The binder covers a mostly helical surface of a hemerythrin-like domain-containing protein from Rhodospirillales, where leucines, glycines and a tyrosine lie among charged side chains. It is a 79-residue minibinder that meets this surface with its first and third helices. All structures and changes in binding described here are computed from modelled interfaces, not measured.

Target sequence: MNETEKLFDWKPEVSVGHLGLDGEHRYFIELINRLTLLLASNAGQQEIIELLALLEAETEIHFRHEEEILTDSGYPGIDDHAKRHRNLLGSIAAARHALESNPQDNAKADSKRIEYLRKEMMEHILSEDMNLRPHLGEGEAKR

Starting binder: QSLTFKLIAPQRRFMEMVVGGLEEDDDAGAEEAFQAIIARLEEMIANAENEDEREETEAFRASIREQYEDYKEEAARLR

This is the structural model for those sequences.
Amino acid sequence: MNETEKLFDWKPEVSVGHLGLDGEHRYFIELINRLTLLLASNAGQQEIIELLALLEAETEIHFRHEEEILTDSGYPGIDDHAKRHRNLLGSIAAARHALESNPQDNAKADSKRIEYLRKEMMEHILSEDMNLRPHLGEGEAKR
Amino acid sequence: QSLTFKLIAPQRRFMEMVVGGLEEDDDAGAEEAFQAIIARLEEMIANAENEDEREETEAFRASIREQYEDYKEEAARLR
């Protein structure tokens, strides 16, 4: 598979209308893109684990920040959104633990784990977080 | 820690400081945060141990400059 086809460049169309959350989404996209490139470049497993740990920590911070904003704005789907957040964070943690438990053996399995995370993270950003726009950026949350 | 980590981990704080300044119409504070990360990257370039490290750090500096312009454009659009 072409590495460029797996990379996503942030675009204005995926904005949720909140500069801070958009910045965090850009950062996640960059982390995922970097992980994708490291896997394609045959990088050492420790470097991949290092970036997965960073992704996990940053995702926890982002989900907390997003949920605070959504709660303050009265977003009616917050409970379901938070549940999906917990599930996704658990998936990241499971992937990191799997790599740590099998440190040298399985570049294909590692690549599949990261590809799965990429699809889930991108679906969250491009689909679920797009539902936040009416509550955040188009004149309502700023008042 | 790898060079990749040393470059990408601080990007979070850069994003927070620039975005925070722009959200509060503190353009000078945002510019100051941008100049701070540029200065750090220029120090890393000057102290790079080899050509590959210098080139990667220079590319990251270019990316940070592009991100800063993108944040300013987005902030203006949202204002």

Each candidate carries one substitution and is compared with the parent sequence, the best design up to that point.

## Candidate 1: E56Q

The binder's E56, in helix 3, forms a salt bridge with the target's R34. Glutamine here is predicted to be harmless but brings no gain, so the parent sequence stays. Q56 only grazes R34, while the binder's E74 gains a hydrogen bond to target S15. The bridge may be dispensable, or its loss offset.

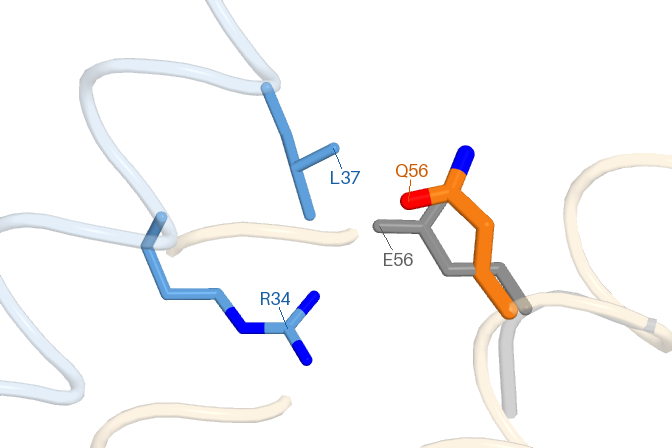
E56Q beside target R34 and L37, with the old side chain gray, the new one orange and target residues blue. Each close-up shows one of several predicted models, with close polar atoms joined by dashes; the discussion ignores those that don't recur across predictions.

## Candidate 2: R61K

R61, in the binder's helix 3, has no lasting contact with the target. With lysine, computed binding goes down, and arginine is kept. K61 makes no lasting contact either, so the interface offers no explanation.

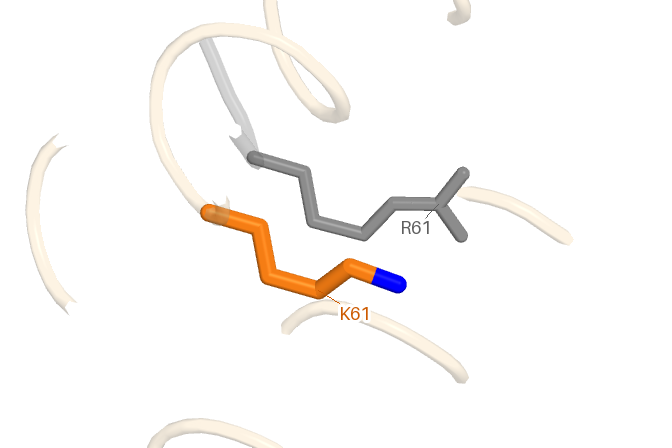
R61K, with no target residue near enough to draw.

## Candidate 3: R79D

The binder ends in R79, a loop residue without a regular partner on the target. Aspartate is predicted to be very damaging, and the binder can no longer be placed reliably. Charge reversal may be unfavorable against this acidic target, though no direct contact accounts for it.

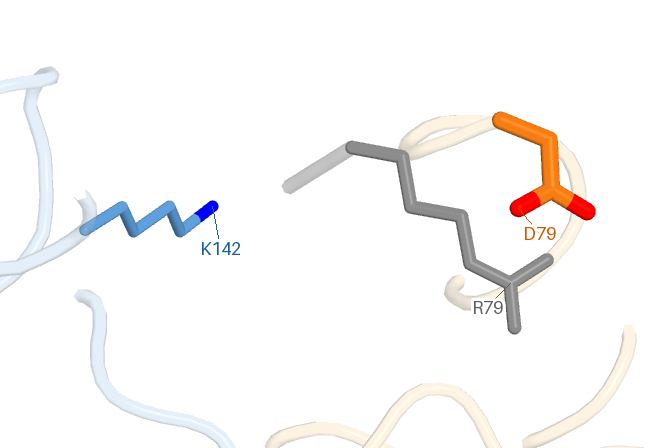
R79D overlaid on the parent's pose, near target K142.

## Candidate 4: S2E

S2, in the binder's opening loop, just brushes the target's E47. The glutamate candidate ranks far lower. Its position on the target is uncertain, possibly because the added negative charge repels E47 and nearby E50.

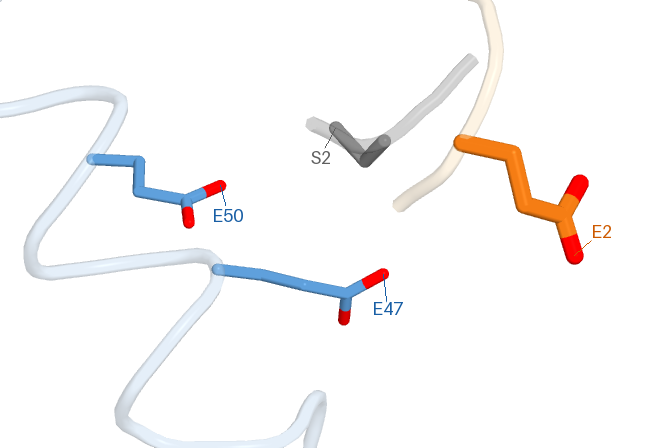
S2E with target E47 and E50.

## Candidate 5: M15V

M15, in the binder's helix 1, rests against target G23 and E24. Predicted binding is sharply reduced with valine, and no dependable binding mode emerges. A short, branched side chain probably cannot reach the surface that glycine leaves open, and valine is also less suited to a helix.

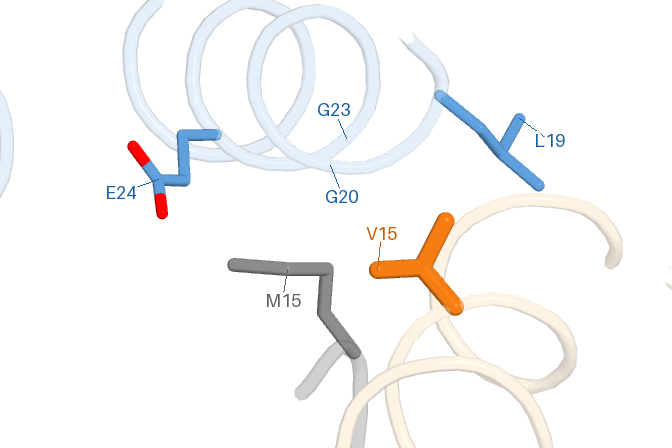
M15V with target L19, G20, G23 and E24.

## Candidate 6: R12K

The binder's R12, in helix 1, lies against target Y27 and E58 and forms a salt bridge with the latter. Lysine is predicted to be tolerated, without displacing the parent sequence. K12 preserves these contacts, suggesting that either long, positively charged side chain can serve.

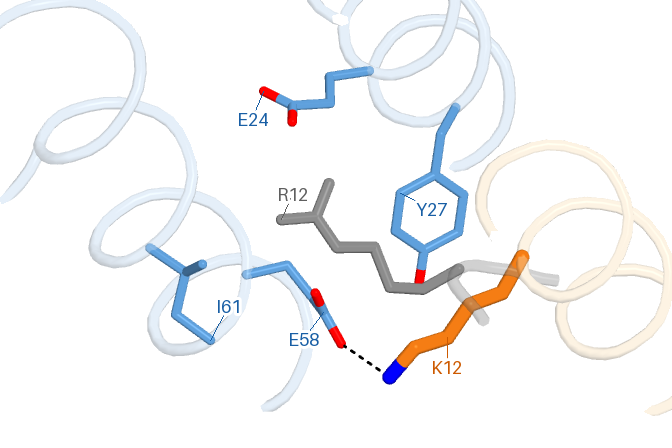
R12K with target E24, Y27, E58 and I61.

## Candidate 7: I8V

From helix 1, the binder's I8 nestles against target L31 and L54. Computed binding goes down steeply with valine, and the placement of the binder becomes doubtful. Although valine is only one carbon smaller, it may leave this hydrophobic patch underfilled.

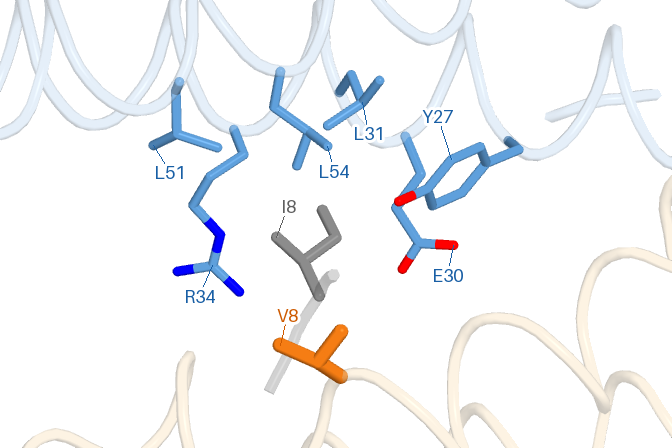
I8V overlaid on the parent's pose, among target residues including L31, R34 and L54.

## Candidate 8: Q67Y

Q67, in the binder's helix 3, does not consistently touch the target. Tyrosine is predicted to be very harmful. Y67 lies against target R26 and E30 and hydrogen-bonds to E30, while the binder's R12 loses its packing with target E58. The ring may shift the fit elsewhere, but the contacts do not explain so large a drop.

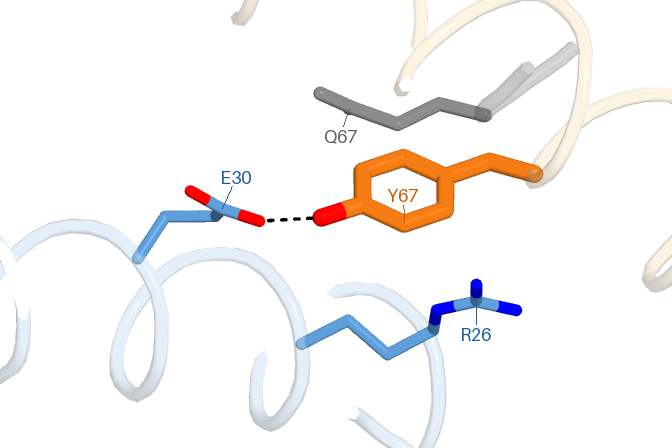
Q67Y with target R26 and E30.

## Candidate 9: P10L

P10 sits within the binder's helix 1 and has no persistent target contact. The leucine candidate ranks higher and becomes the parent sequence. L10 has no persistent contact either, and target R26 loses its salt bridge with binder D70 and its packing with binder Y71. The benefit may therefore be internal: proline interrupts helical hydrogen bonding, whereas leucine should steady the helix that presents I8, R12 and M15.

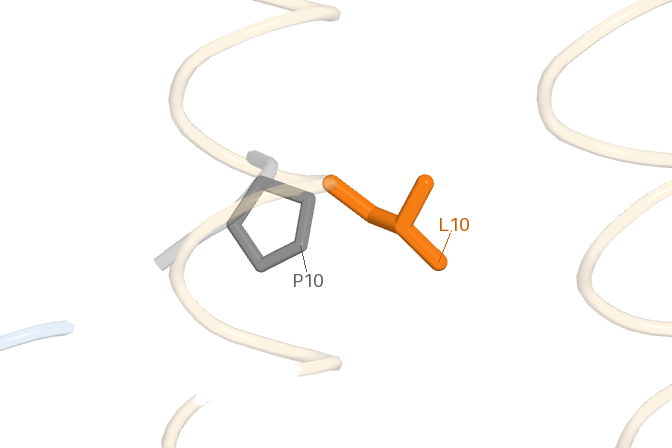
P10L, with the old binder overlaid on the new pose and no target residue close enough to show.

## Candidate 10: F5R

In the new parent sequence, F5 of helix 1 touches target E47, E50, L51 and L54. Predicted binding is reduced with arginine. R5 forms a salt bridge with E50 but gives up the ring's packing, and an exposed ion pair is probably poor compensation for uncovering the leucines.

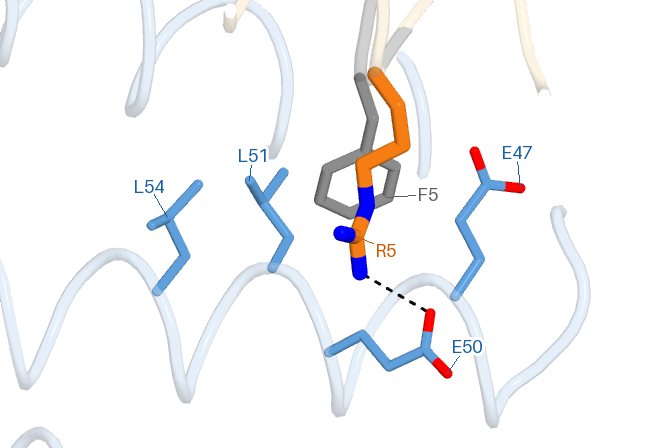
F5R with target E47, E50, L51 and L54.

## Candidate 11: E74H

The binder's E74, in helix 3, leans on target L19, close to the like charge of target D22. Histidine is predicted to be harmful. H74 keeps the L19 contact and hydrogen-bonds to target S15 and D22, and binder D70 and Y71 regain their contacts with target R26. These apparent gains leave the decline unexplained.

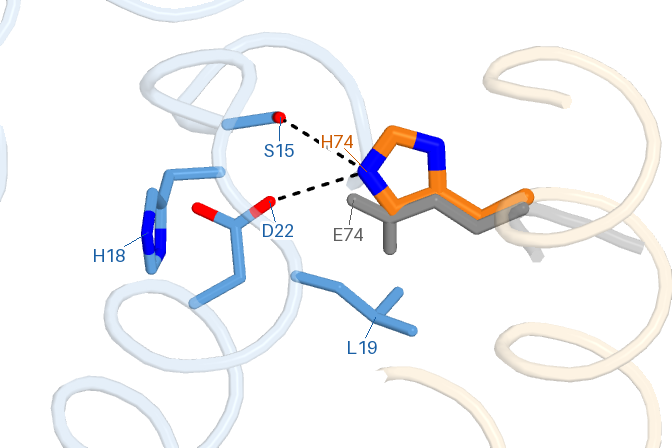
E74H with target S15, H18, L19 and D22.

## Candidate 12: E74R

Arginine replaces the same binder glutamate, beside target L19 and D22. This candidate ranks lower than the parent sequence. R74 touches both residues, forms a salt bridge with D22 and hydrogen-bonds to target S15. Since both replacements remove the apparent repulsion and still lose, glutamate may suit the wider electrostatic surroundings.

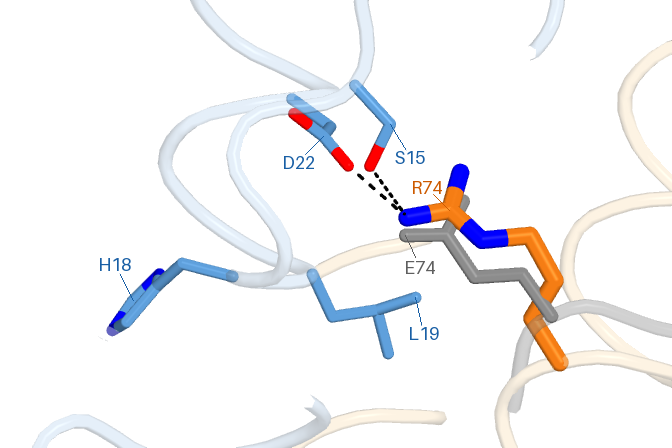
E74R with target S15, H18, L19 and D22.

## Candidate 13: M15K

The binder's M15 now spans target G23, E24 and Y27. With lysine, predicted binding is essentially unchanged, and methionine stays. K15 covers the same residues. Set beside the valine result on the earlier parent, this suggests that length and flexibility matter more here than a neutral tip.

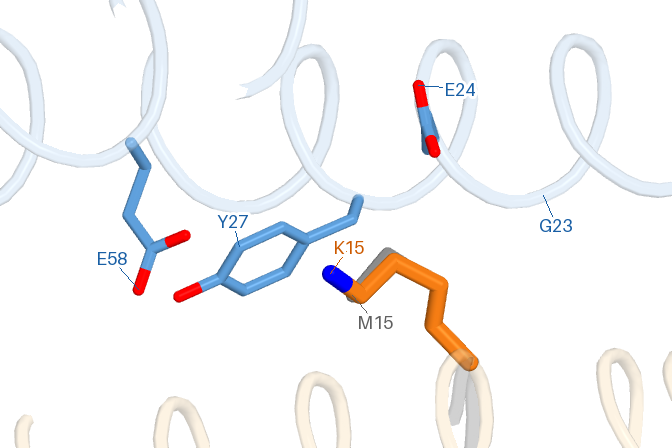
M15K with target G23, E24, Y27 and E58.

## Candidate 14: I8W

In the current parent sequence, I8 contacts target L31 and R34. Tryptophan is predicted to be severely damaging and leaves no trustworthy arrangement of the complex. Its ring system is probably too bulky. With valine also disfavored, the site appears to demand a close match in size and shape.

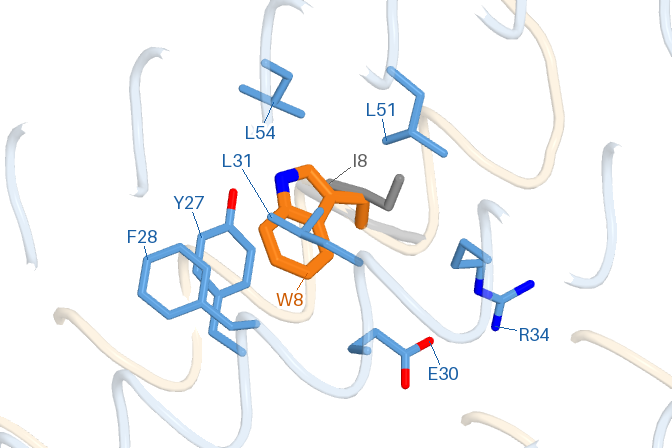
I8W overlaid on the parent's pose, among target residues including Y27, L31, R34 and L54.

## Candidate 15: R12Y

The binder's R12 still lies along target Y27 and pairs with target E58. On substitution with tyrosine, computed binding goes down sharply, and the binder's orientation is unresolved. Tyrosine lacks the positive charge and flexibility shared by arginine and lysine, and either loss could be responsible.

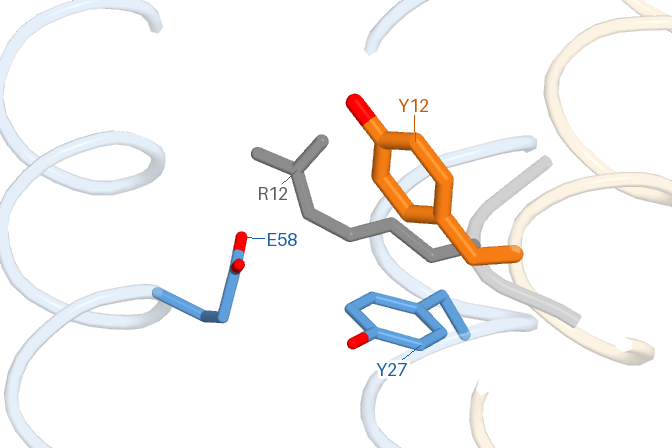
R12Y with target Y27 and E58.

## Candidate 16: Y71F

Y71, in the binder's helix 3, covers target L19, D22 and G23 and hydrogen-bonds to the backbone of the latter two. Phenylalanine is predicted to be advantageous and is carried forward. F71 retains the packing and extends it to target W10 and R26, perhaps because the ring settles more freely without a hydroxyl to satisfy. Elsewhere, binder F60 meets target E30, binder E66 and D70 approach the like-charged target D9, and binder R12 loses its packing against target E58.

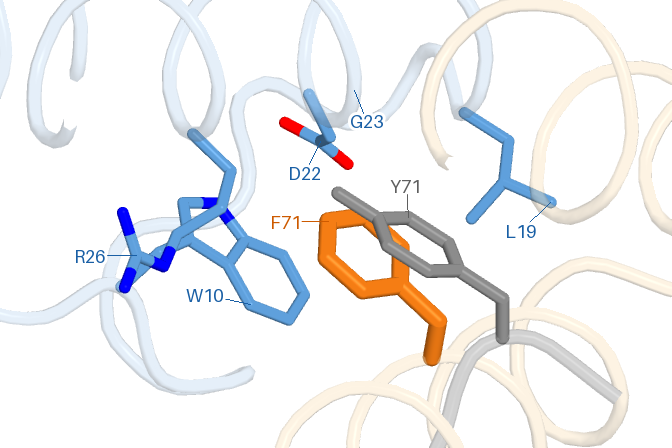
Y71F with target W10, L19, D22, G23 and R26.

## What the predictions favor

The best design combines P10L and Y71F. It ranks far higher than the starting binder, and its interface is modelled with confidence.

Final binder: QSLTFKLIALQRRFMEMVVGGLEEDDDAGAEEAFQAIIARLEEMIANAENEDEREETEAFRASIREQYEDFKEEAARLR

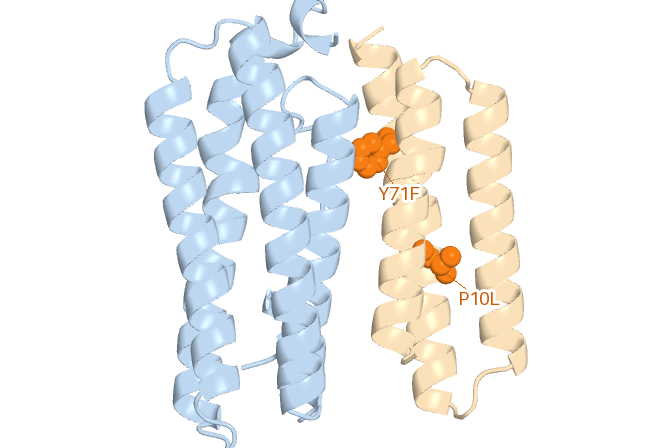
The whole final complex, with the target pale blue, the binder pale orange and the side chains from P10L and Y71F as orange spheres.

Along binder helix 1, the predictions favor phenylalanine at position 5 over target L51 and L54, and isoleucine at 8 against target L31. Position 12 calls for a flexible cation to pair with target E58, and position 15 for a long, unbranched side chain across target G23, E24 and Y27. Leucine is preferred to proline at 10, probably because it supports the helix.

On helix 3, they favor phenylalanine at 71, between target W10, L19 and R26, and glutamate at 74, which forms a salt bridge with target R133 in the final model. The charge at binder position 56 appears optional.

The predictions argue against resizing I8, shortening M15 to valine, exchanging the F5 ring for a charge, placing tyrosine at 12 or 67, or adding acids at 2 or 79. Even the conservative R61K, without a direct contact, carries a predicted cost. On this surface, well-fitted packing seems a better guide than added hydrogen bonds or salt bridges.